An arginine on a loop of the target offers a binder three things at once: a positive charge, a long side chain to lie against, and a backbone open to hydrogen bonds. Beside it lies a largely hydrophobic pocket. The target is an extracellular endo-alpha-(1->5)-L-arabinanase C-terminal domain-containing protein from Gammaproteobacteria, and the binder is a 113-residue nanobody.

Target sequence: MKKLISLCVFAMVSNSVSAFESQDLNGIWCFYEQEGAGNTVEEKVTITLNDDGTYKWSDVFWKQDGTWSVADDKLIMSDVGSHKLVSVTADKVEMTRGSTMRMRKGACS

Starting nanobody: QVQLVESGGGLVQPGRSLRLSCAASGYDISGDRMAWYRQAPGKQRELVASISSDGSANYADSVKGRFTISRDNGKNTVYLQMNSLKPEDTAVYYCNVFYSGYWGQGTQVTVSS

Structure prediction before any mutation:
Amino acid sequence: MKKLISLCVFAMVSNSVSAFESQDLNGIWCFYEQEGAGNTVEEKVTITLNDDGTYKWSDVFWKQDGTWSVADDKLIMSDVGSHKLVSVTADKVEMTRGSTMRMRKGACS
Amino acid sequence: QVQLVESGGGLVQPGRSLRLSCAASGYDISGDRMAWYRQAPGKQRELVASISSDGSANYADSVKGRFTISRDNGKNTVYLQMNSLKPEDTAVYYCNVFYSGYWGQGTQVTVSS
Repeated sequence: MKKLISLCVFAMVSNSVSAFESQDLNGIWCFYEQEGAGNTVEEKVTITLNDDGTYKWSDVFWKQDGTWSVADDKLIMSDVGSHKLVSVTADKVEMTRGSTMRMRKGACS
Repeated sequence: QVQLVESGGGLVQPGRSLRLSCAASGYDISGDRMAWYRQAPGKQRELVASISSDGSANYADSVKGRFTISRDNGKNTVYLQMNSLKPEDTAVYYCNVFYSGYWGQGTQVTVSS
């Protein structure tokens, strides 16, 4: 229920637009890339976002689980943090948290 | 302007200890998982240790029992105590807000006789 639009052209009362719903993010994703400061870095993290509100994080070295939700334009994962969603399609997610971070549908190969 | 600044690296002989610090500014780390990564020449960056916001720590198998991650949220700082150092621990060590683009510039640790 937050107002993010501060345009004074006309008062858009309480347009707390969540362009993103939890169901748009349900599923198994591969975090494969982050980009920032002129660099692109390959990643290989499988993130499972279950419809019961739990997540699993799995990479070559590291596993953890917790709870997740979508609030406004943010993906929130317990004991990880909050990422601002930029775009979500059936097979791709772009989000930011200090860099641009990209996921594609499916587990990392 | 978010900054993570590592310090405490250096050249040491095998078996010695070093303590790394990561001081954050422009960002309150108290609610986030924080991590130490390392990258040796020609290798991929690897997670060494992480610590949850409430102080629970996890470690790579290669460092368990030798390294201890800790945090002082009042000083907005994370530490890595590295004991019984081995040549295999030679790397640049990076502090990171876990699963984010916020990284320090790194501090070199070299373990050599």

Numbering is sequential along each chain, with no antibody scheme, making that arginine Arg97. Every structure and change in binding described here is a prediction, not a measurement. Each round edits the current lead, the best design so far.

Problem: The starting nanobody takes glycine in place of Asp54, a CDR2 residue with no steady contact, and phenylalanine in place of Tyr99 in CDR3. Tyr99 occupies the target's pocket of Phe31, Ile47, Trp57, Met77, Val80, His83, Met95 and Met101. What follows?

Solution: Predicted affinity is much higher, and both edits carry forward. Phe99 keeps the pocket contacts and a backbone hydrogen bond to target His83. Removing a hydroxyl from greasy surroundings plausibly helps, though neither edit is tested alone.

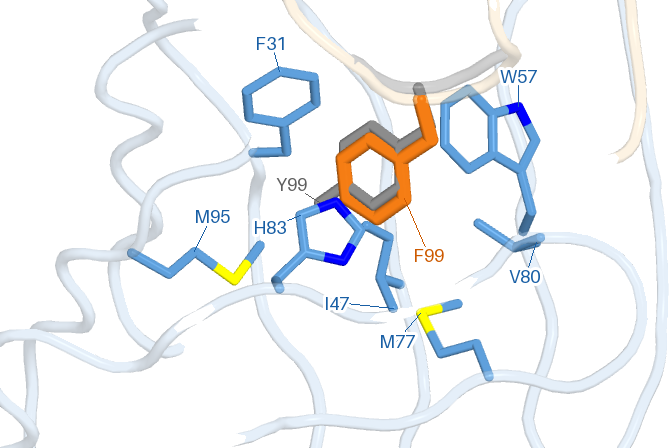
Phenylalanine in place of Tyr99, with the old side chain gray, the new one orange, and target residues including Phe31, Trp57 and His83 blue. Each close-up shows one of several predicted models, with close polar atoms joined by dashes; the discussion ignores those that don't recur across predictions.

Problem: Arg33 in CDR1 lies against target Gln64 and Asp79, hydrogen-bonding to both and forming a salt bridge with Asp79. How does lysine in place of Arg33 fare?

Solution: The modelled interface improves, giving a new lead. Lys33 keeps the salt bridge and the Gln64 hydrogen bond, while binder Phe98 picks up contact with target Trp62. A slimmer cation may let its neighbors settle better.

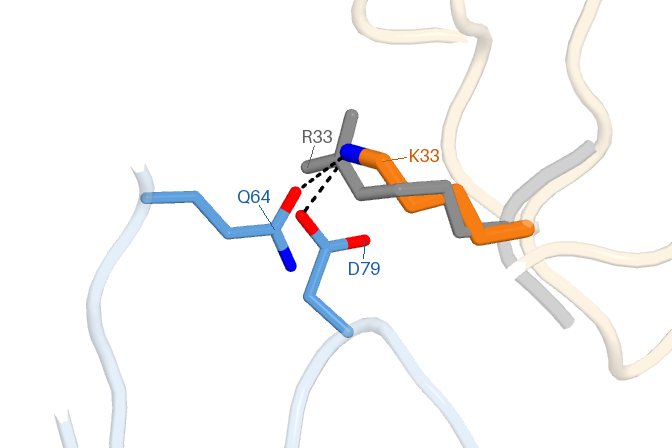
Lysine in place of Arg33, beside target Gln64 and Asp79.

Problem: In CDR3, Ser100 rests on target Arg97 and Tyr102 on target Gly98. What comes of tryptophan in place of Ser100 with leucine in place of Tyr102?

Solution: The variant is far less likely to bind, by the model, and is dropped. It cannot be placed reliably, so crowding by tryptophan and loss of the tyrosine ring are only possible explanations.

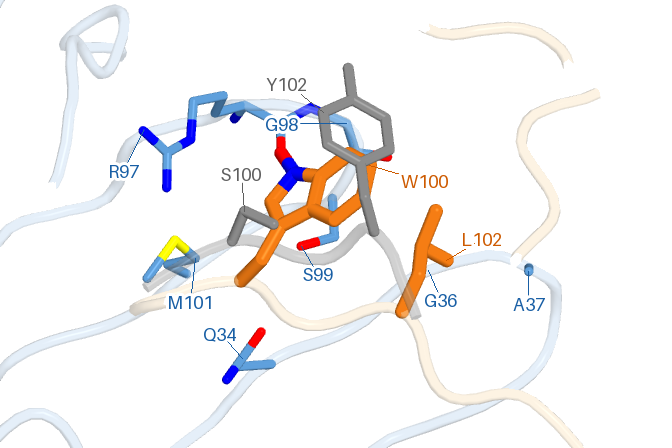
Tryptophan in place of Ser100 and leucine in place of Tyr102, with target Gln34, Arg97 and Gly98.

Problem: Tyr59 in CDR2 only grazes target Trp62. What does phenylalanine in place of Tyr59 do?

Solution: Predicted affinity is about the same, and the current lead stands. The new ring is just as peripheral, suggesting that the hydroxyl matters little.

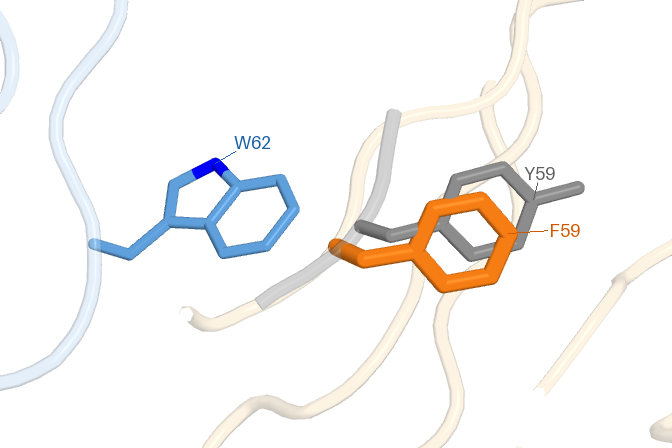
Phenylalanine in place of Tyr59, near target Trp62.

Problem: Phe98 in CDR3 nestles against target Trp57, Trp62, Gln64 and Val80. Both it and binder Gly101 hydrogen-bond through their backbones to target Arg97. What about glutamate in place of Phe98 and leucine in place of Gly101?

Solution: The modelled interaction gets much weaker, and no dependable arrangement emerges. A charge on a hydrophobic patch could be responsible, as could bulk where two backbones meet.

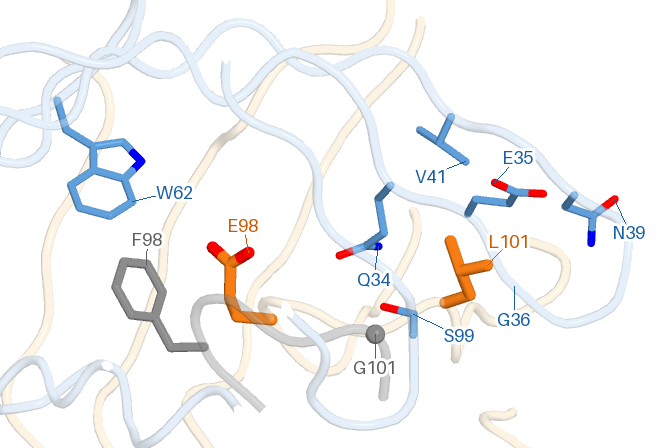
Glutamate in place of Phe98 and leucine in place of Gly101, with target Gln34, Val41 and Trp62.

Problem: Binder Phe99 fills the pocket, its backbone bonded to target His83 and Arg97. How does histidine in place of Phe99 compare?

Solution: It is far inferior by the score, with no trustworthy pose. This lone edit suggests that a smaller, polar ring suits the pocket's nonpolar lining poorly.

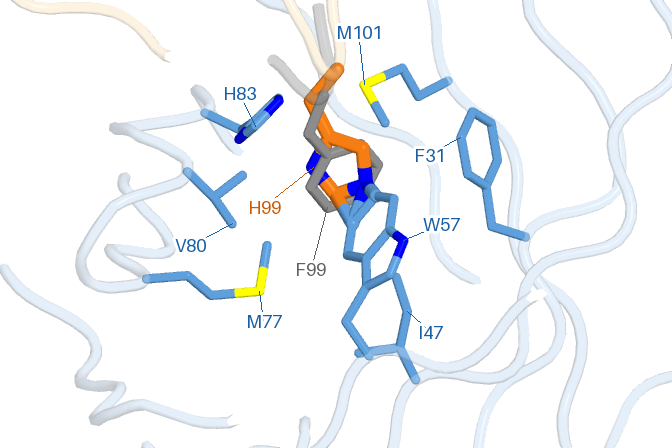
Histidine in place of Phe99, with target Phe31, Trp57, Met77 and His83.

Problem: Asp32 in CDR1 forms a salt bridge with target Arg97. What happens with tyrosine in place of Asp32 and, in the pocket, serine in place of Phe99?

Solution: The modelled interface deteriorates sharply. Tyr32 hardly reaches Arg97, and Ser99 hydrogen-bonds to target His83 but packs against only Trp57 of the pocket. The emptied space and the lost charge pair probably both contribute.

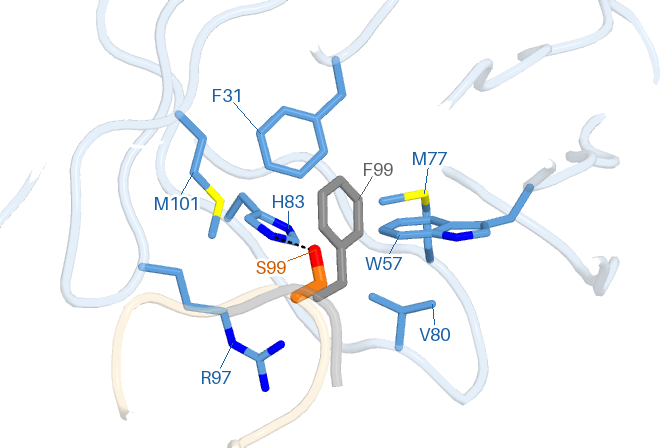
Serine in place of Phe99, with target Phe31, Trp57 and His83.

Problem: Ser50 in CDR2 touches target Trp62, part of the patch under binder Phe98. What results from glycine in place of Ser50 and leucine in place of Phe98?

Solution: Predicted affinity is much lower. Leu98 retains only Trp62, which Gly50 scarcely meets. Despite new contacts elsewhere, binder Lys33 loses its salt bridge to target Asp79. The smaller residues seem unable to cover the patch.

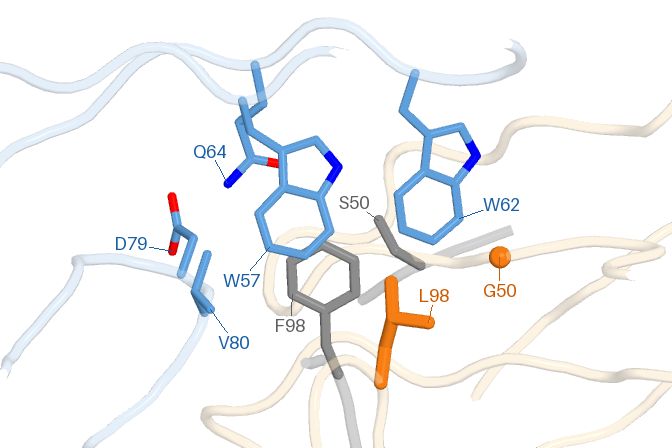
Glycine in place of Ser50 and leucine in place of Phe98, with target Trp57, Trp62 and Val80.

Problem: Binder Asp32 and Lys33 pair with target Arg97 and Asp79, respectively. Where do tyrosine in place of Asp32 and arginine in place of Lys33 leave the design?

Solution: It is less likely to bind, by the model. Arg33 still pairs with Asp79, but Tyr32 lies against target Gly81 and the bridge to Arg97 is gone. That loss may matter, although arginine already trails lysine in the second round.

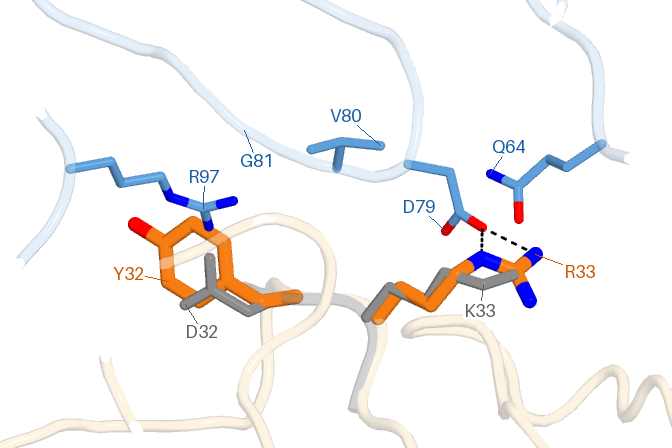
Tyrosine in place of Asp32 and arginine in place of Lys33, with target Asp79, Gly81 and Arg97.

Problem: Binder Tyr102 leans on target Gly98. What is the effect of arginine in place of Tyr102?

Solution: The modelled interaction gets far weaker, leaving the binder's position uncertain. A positive charge may be unwelcome near target Arg97, or the tyrosine's particular fit may be missed.

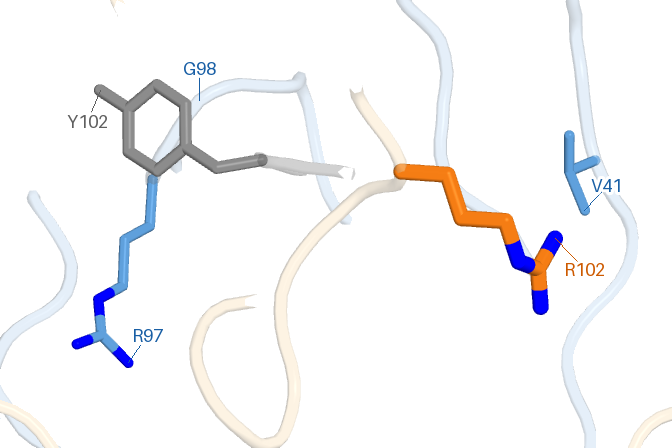
Arginine in place of Tyr102, overlaid on the earlier design's pose, with target Val41, Arg97 and Gly98.

Problem: Ser52 in CDR2 just brushes target Asp79, while binder Phe98 covers the tryptophan patch. How do aspartate in place of Ser52 and tryptophan in place of Phe98 perform?

Solution: The pair is far inferior by the score. Asp52 presses against the like-charged Asp79, which loses its salt bridge to binder Lys33, and Trp98 misses target Trp62. Repulsion is a likely cause, perhaps alongside the larger ring.

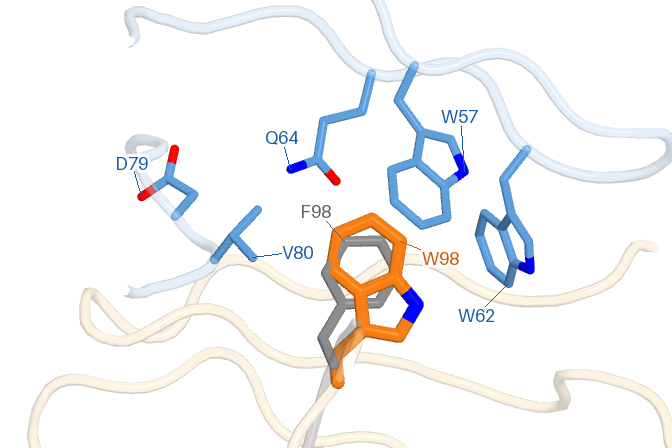
Tryptophan in place of Phe98, with target Trp57, Trp62, Gln64 and Asp79.

Problem: This round puts glutamate in place of Asp32, the partner of target Arg97, and valine in place of Met34, a CDR1 residue without steady target contact. What changes?

Solution: Predicted affinity is higher, and both edits join the current lead. Glu32 keeps the salt bridge, Val34 makes no lasting contact, and binder Lys33 loses its hydrogen bond to target Gln64. Longer reach or altered loop support might help, but the contacts do not explain the gain.

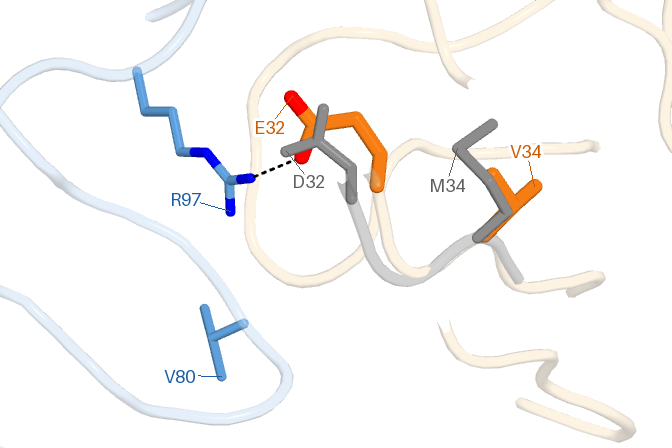
Glutamate in place of Asp32 and valine in place of Met34, with target Val80 and Arg97.

Problem: Binder Phe98 sits on the tryptophan patch, and Ser100 against target Arg97. What do isoleucine in place of Phe98 and glycine in place of Ser100 bring?

Solution: The modelled interface deteriorates greatly, and the complex has no reliable geometry. A branched side chain may substitute poorly for a flat ring, and glycine may loosen the loop.

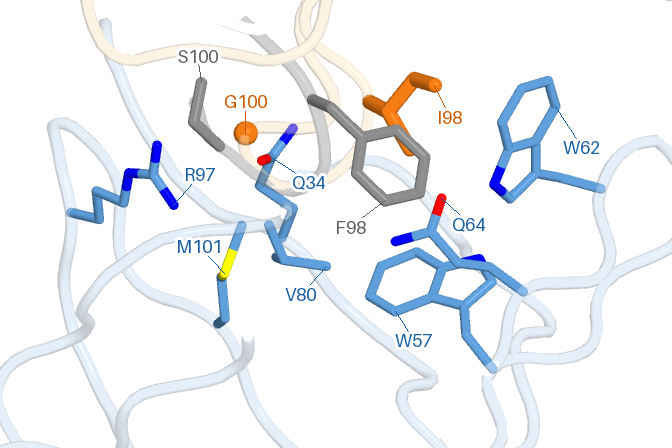
Isoleucine in place of Phe98 and glycine in place of Ser100, with target Trp57, Trp62 and Arg97.

Problem: The binder takes histidine in place of Phe98 on the patch and tyrosine in place of Phe99 in the pocket. How do these rings serve?

Solution: By the model, this design is much less likely to bind, and its placement is unresolved. Both edits add polarity at hydrophobic sites. Tyr99 fits the pocket in the starting design, which casts suspicion on histidine without isolating it.

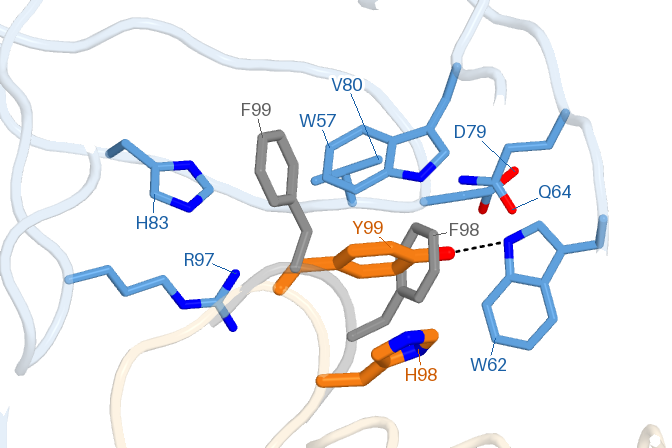
Histidine in place of Phe98 and tyrosine in place of Phe99, with target Trp57, Trp62 and His83.

Problem: In CDR2, Asn58 lies against target Trp62 and Tyr59 skims it. What follows from glycine in place of Asn58 and phenylalanine in place of Tyr59?

Solution: The modelled interaction is essentially unchanged, and neither edit is kept. Both new residues only graze Trp62, so the asparagine's contact appears dispensable.

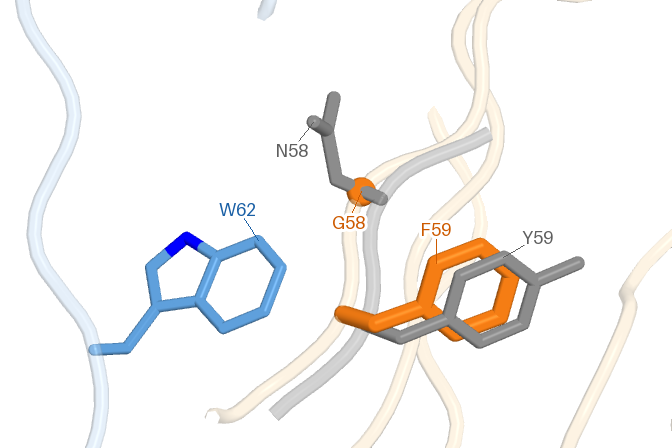
Glycine in place of Asn58 and phenylalanine in place of Tyr59, near target Trp62.

Problem: Binder Gly101 bonds backbone to backbone with target Arg97. What does histidine in place of Gly101 do?

Solution: Predicted affinity is far lower, with no convincing pose. The close approach probably depends on glycine's lack of a side chain or its unusual backbone freedom.

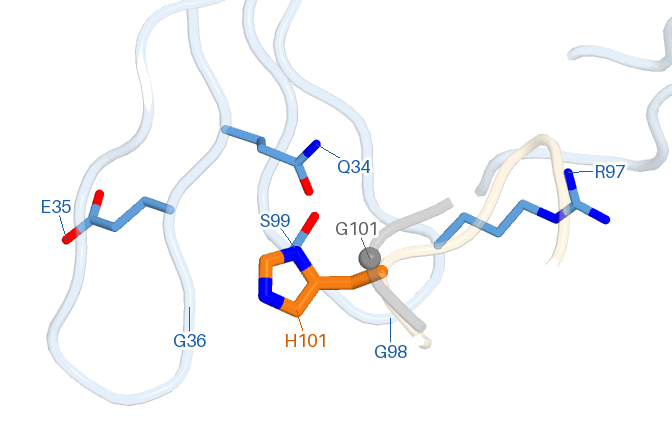
Histidine in place of Gly101, overlaid on the earlier design's pose, with target Gln34, Arg97 and Gly98.

Problem: Binder Phe98 covers the patch and Tyr102 meets target Gly98. How does the design respond to tyrosine in place of Phe98 and tryptophan in place of Tyr102?

Solution: The modelled interaction gets much weaker. Tyr98 touches and hydrogen-bonds to target Trp57 but leaves the rest of the patch, while Trp102 lies on target Arg97 and Gly98. Binder Lys33 loses its salt bridge, and Phe99 its backbone bond to Arg97. Either larger side chain may shift the loop.

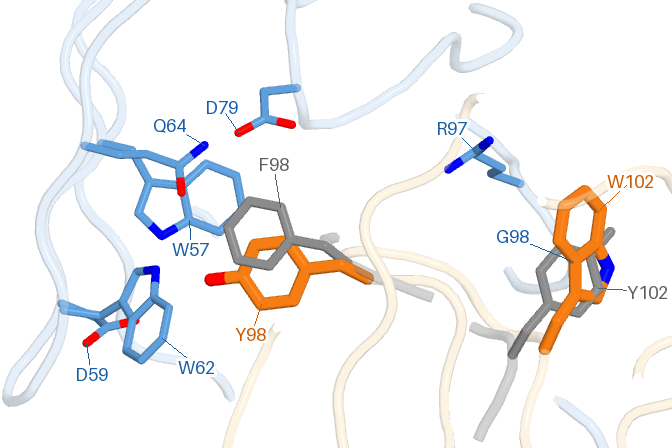
Tyrosine in place of Phe98 and tryptophan in place of Tyr102, with target Trp57, Arg97 and Gly98.

Problem: What happens with tyrosine in place of Phe98 on the patch and arginine in place of Phe99 in the pocket?

Solution: The variant is far inferior by the score and cannot be positioned with confidence. Burying a charge is probably costly, and the added hydroxyl may compound it.

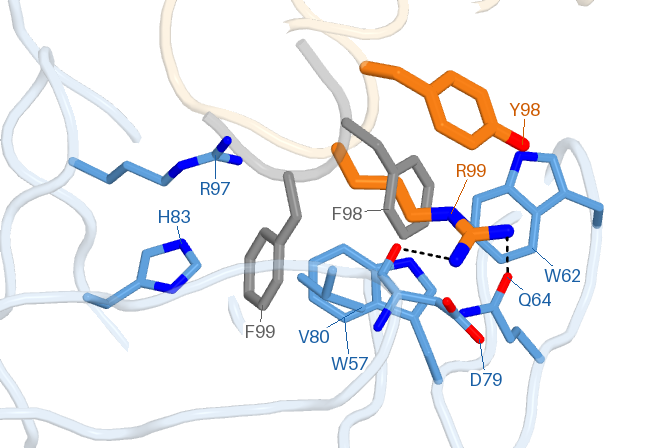
Tyrosine in place of Phe98 and arginine in place of Phe99, with target Trp57, Val80 and His83.

The best design overall comes from the twelfth round. It carries Glu32, Lys33, Val34, Gly54 and Phe99, its interface is confidently modelled, and its predicted affinity is far higher than the starting nanobody's.

Final nanobody: QVQLVESGGGLVQPGRSLRLSCAASGYDISGEKVAWYRQAPGKQRELVASISSGGSANYADSVKGRFTISRDNGKNTVYLQMNSLKPEDTAVYYCNVFFSGYWGQGTQVTVSS

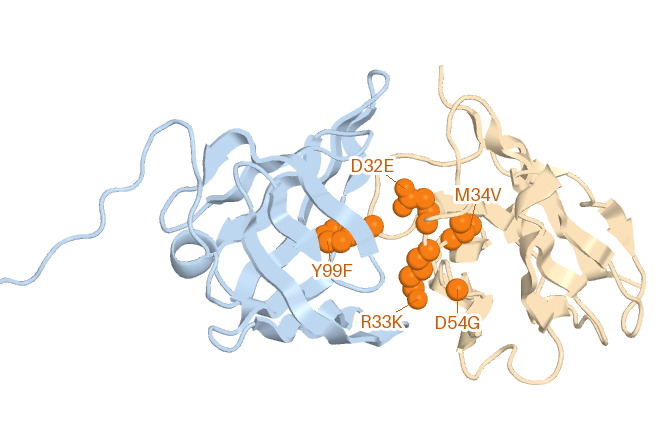
The whole final complex, with the target pale blue, the binder pale orange, and side chains that differ from the start as orange spheres.

The predictions favor a binder built around two phenylalanines in CDR3: Phe99 in the hydrophobic pocket and Phe98 across target Trp57, Trp62, Gln64 and Val80. Every variant that gives up either ring fares much worse, although Phe98 is never edited alone. Next to them, a small Ser100, a bare Gly101 and an aromatic Tyr102 follow the target's loop at Arg97 and Gly98.

Around this core, the predictions favor complementary charges in CDR1, with an acid at position 32 facing target Arg97 and lysine at 33 facing target Asp79. The final framework adds a salt bridge from Arg45 to target Glu43 and packing against target Phe61 and Trp62, while binder positions 58 and 59 tolerate the edits tried. The things to avoid are polar or charged replacements for the phenylalanines, added bulk at binder Gly101, arginine at 102, and probably an acid beside target Asp79.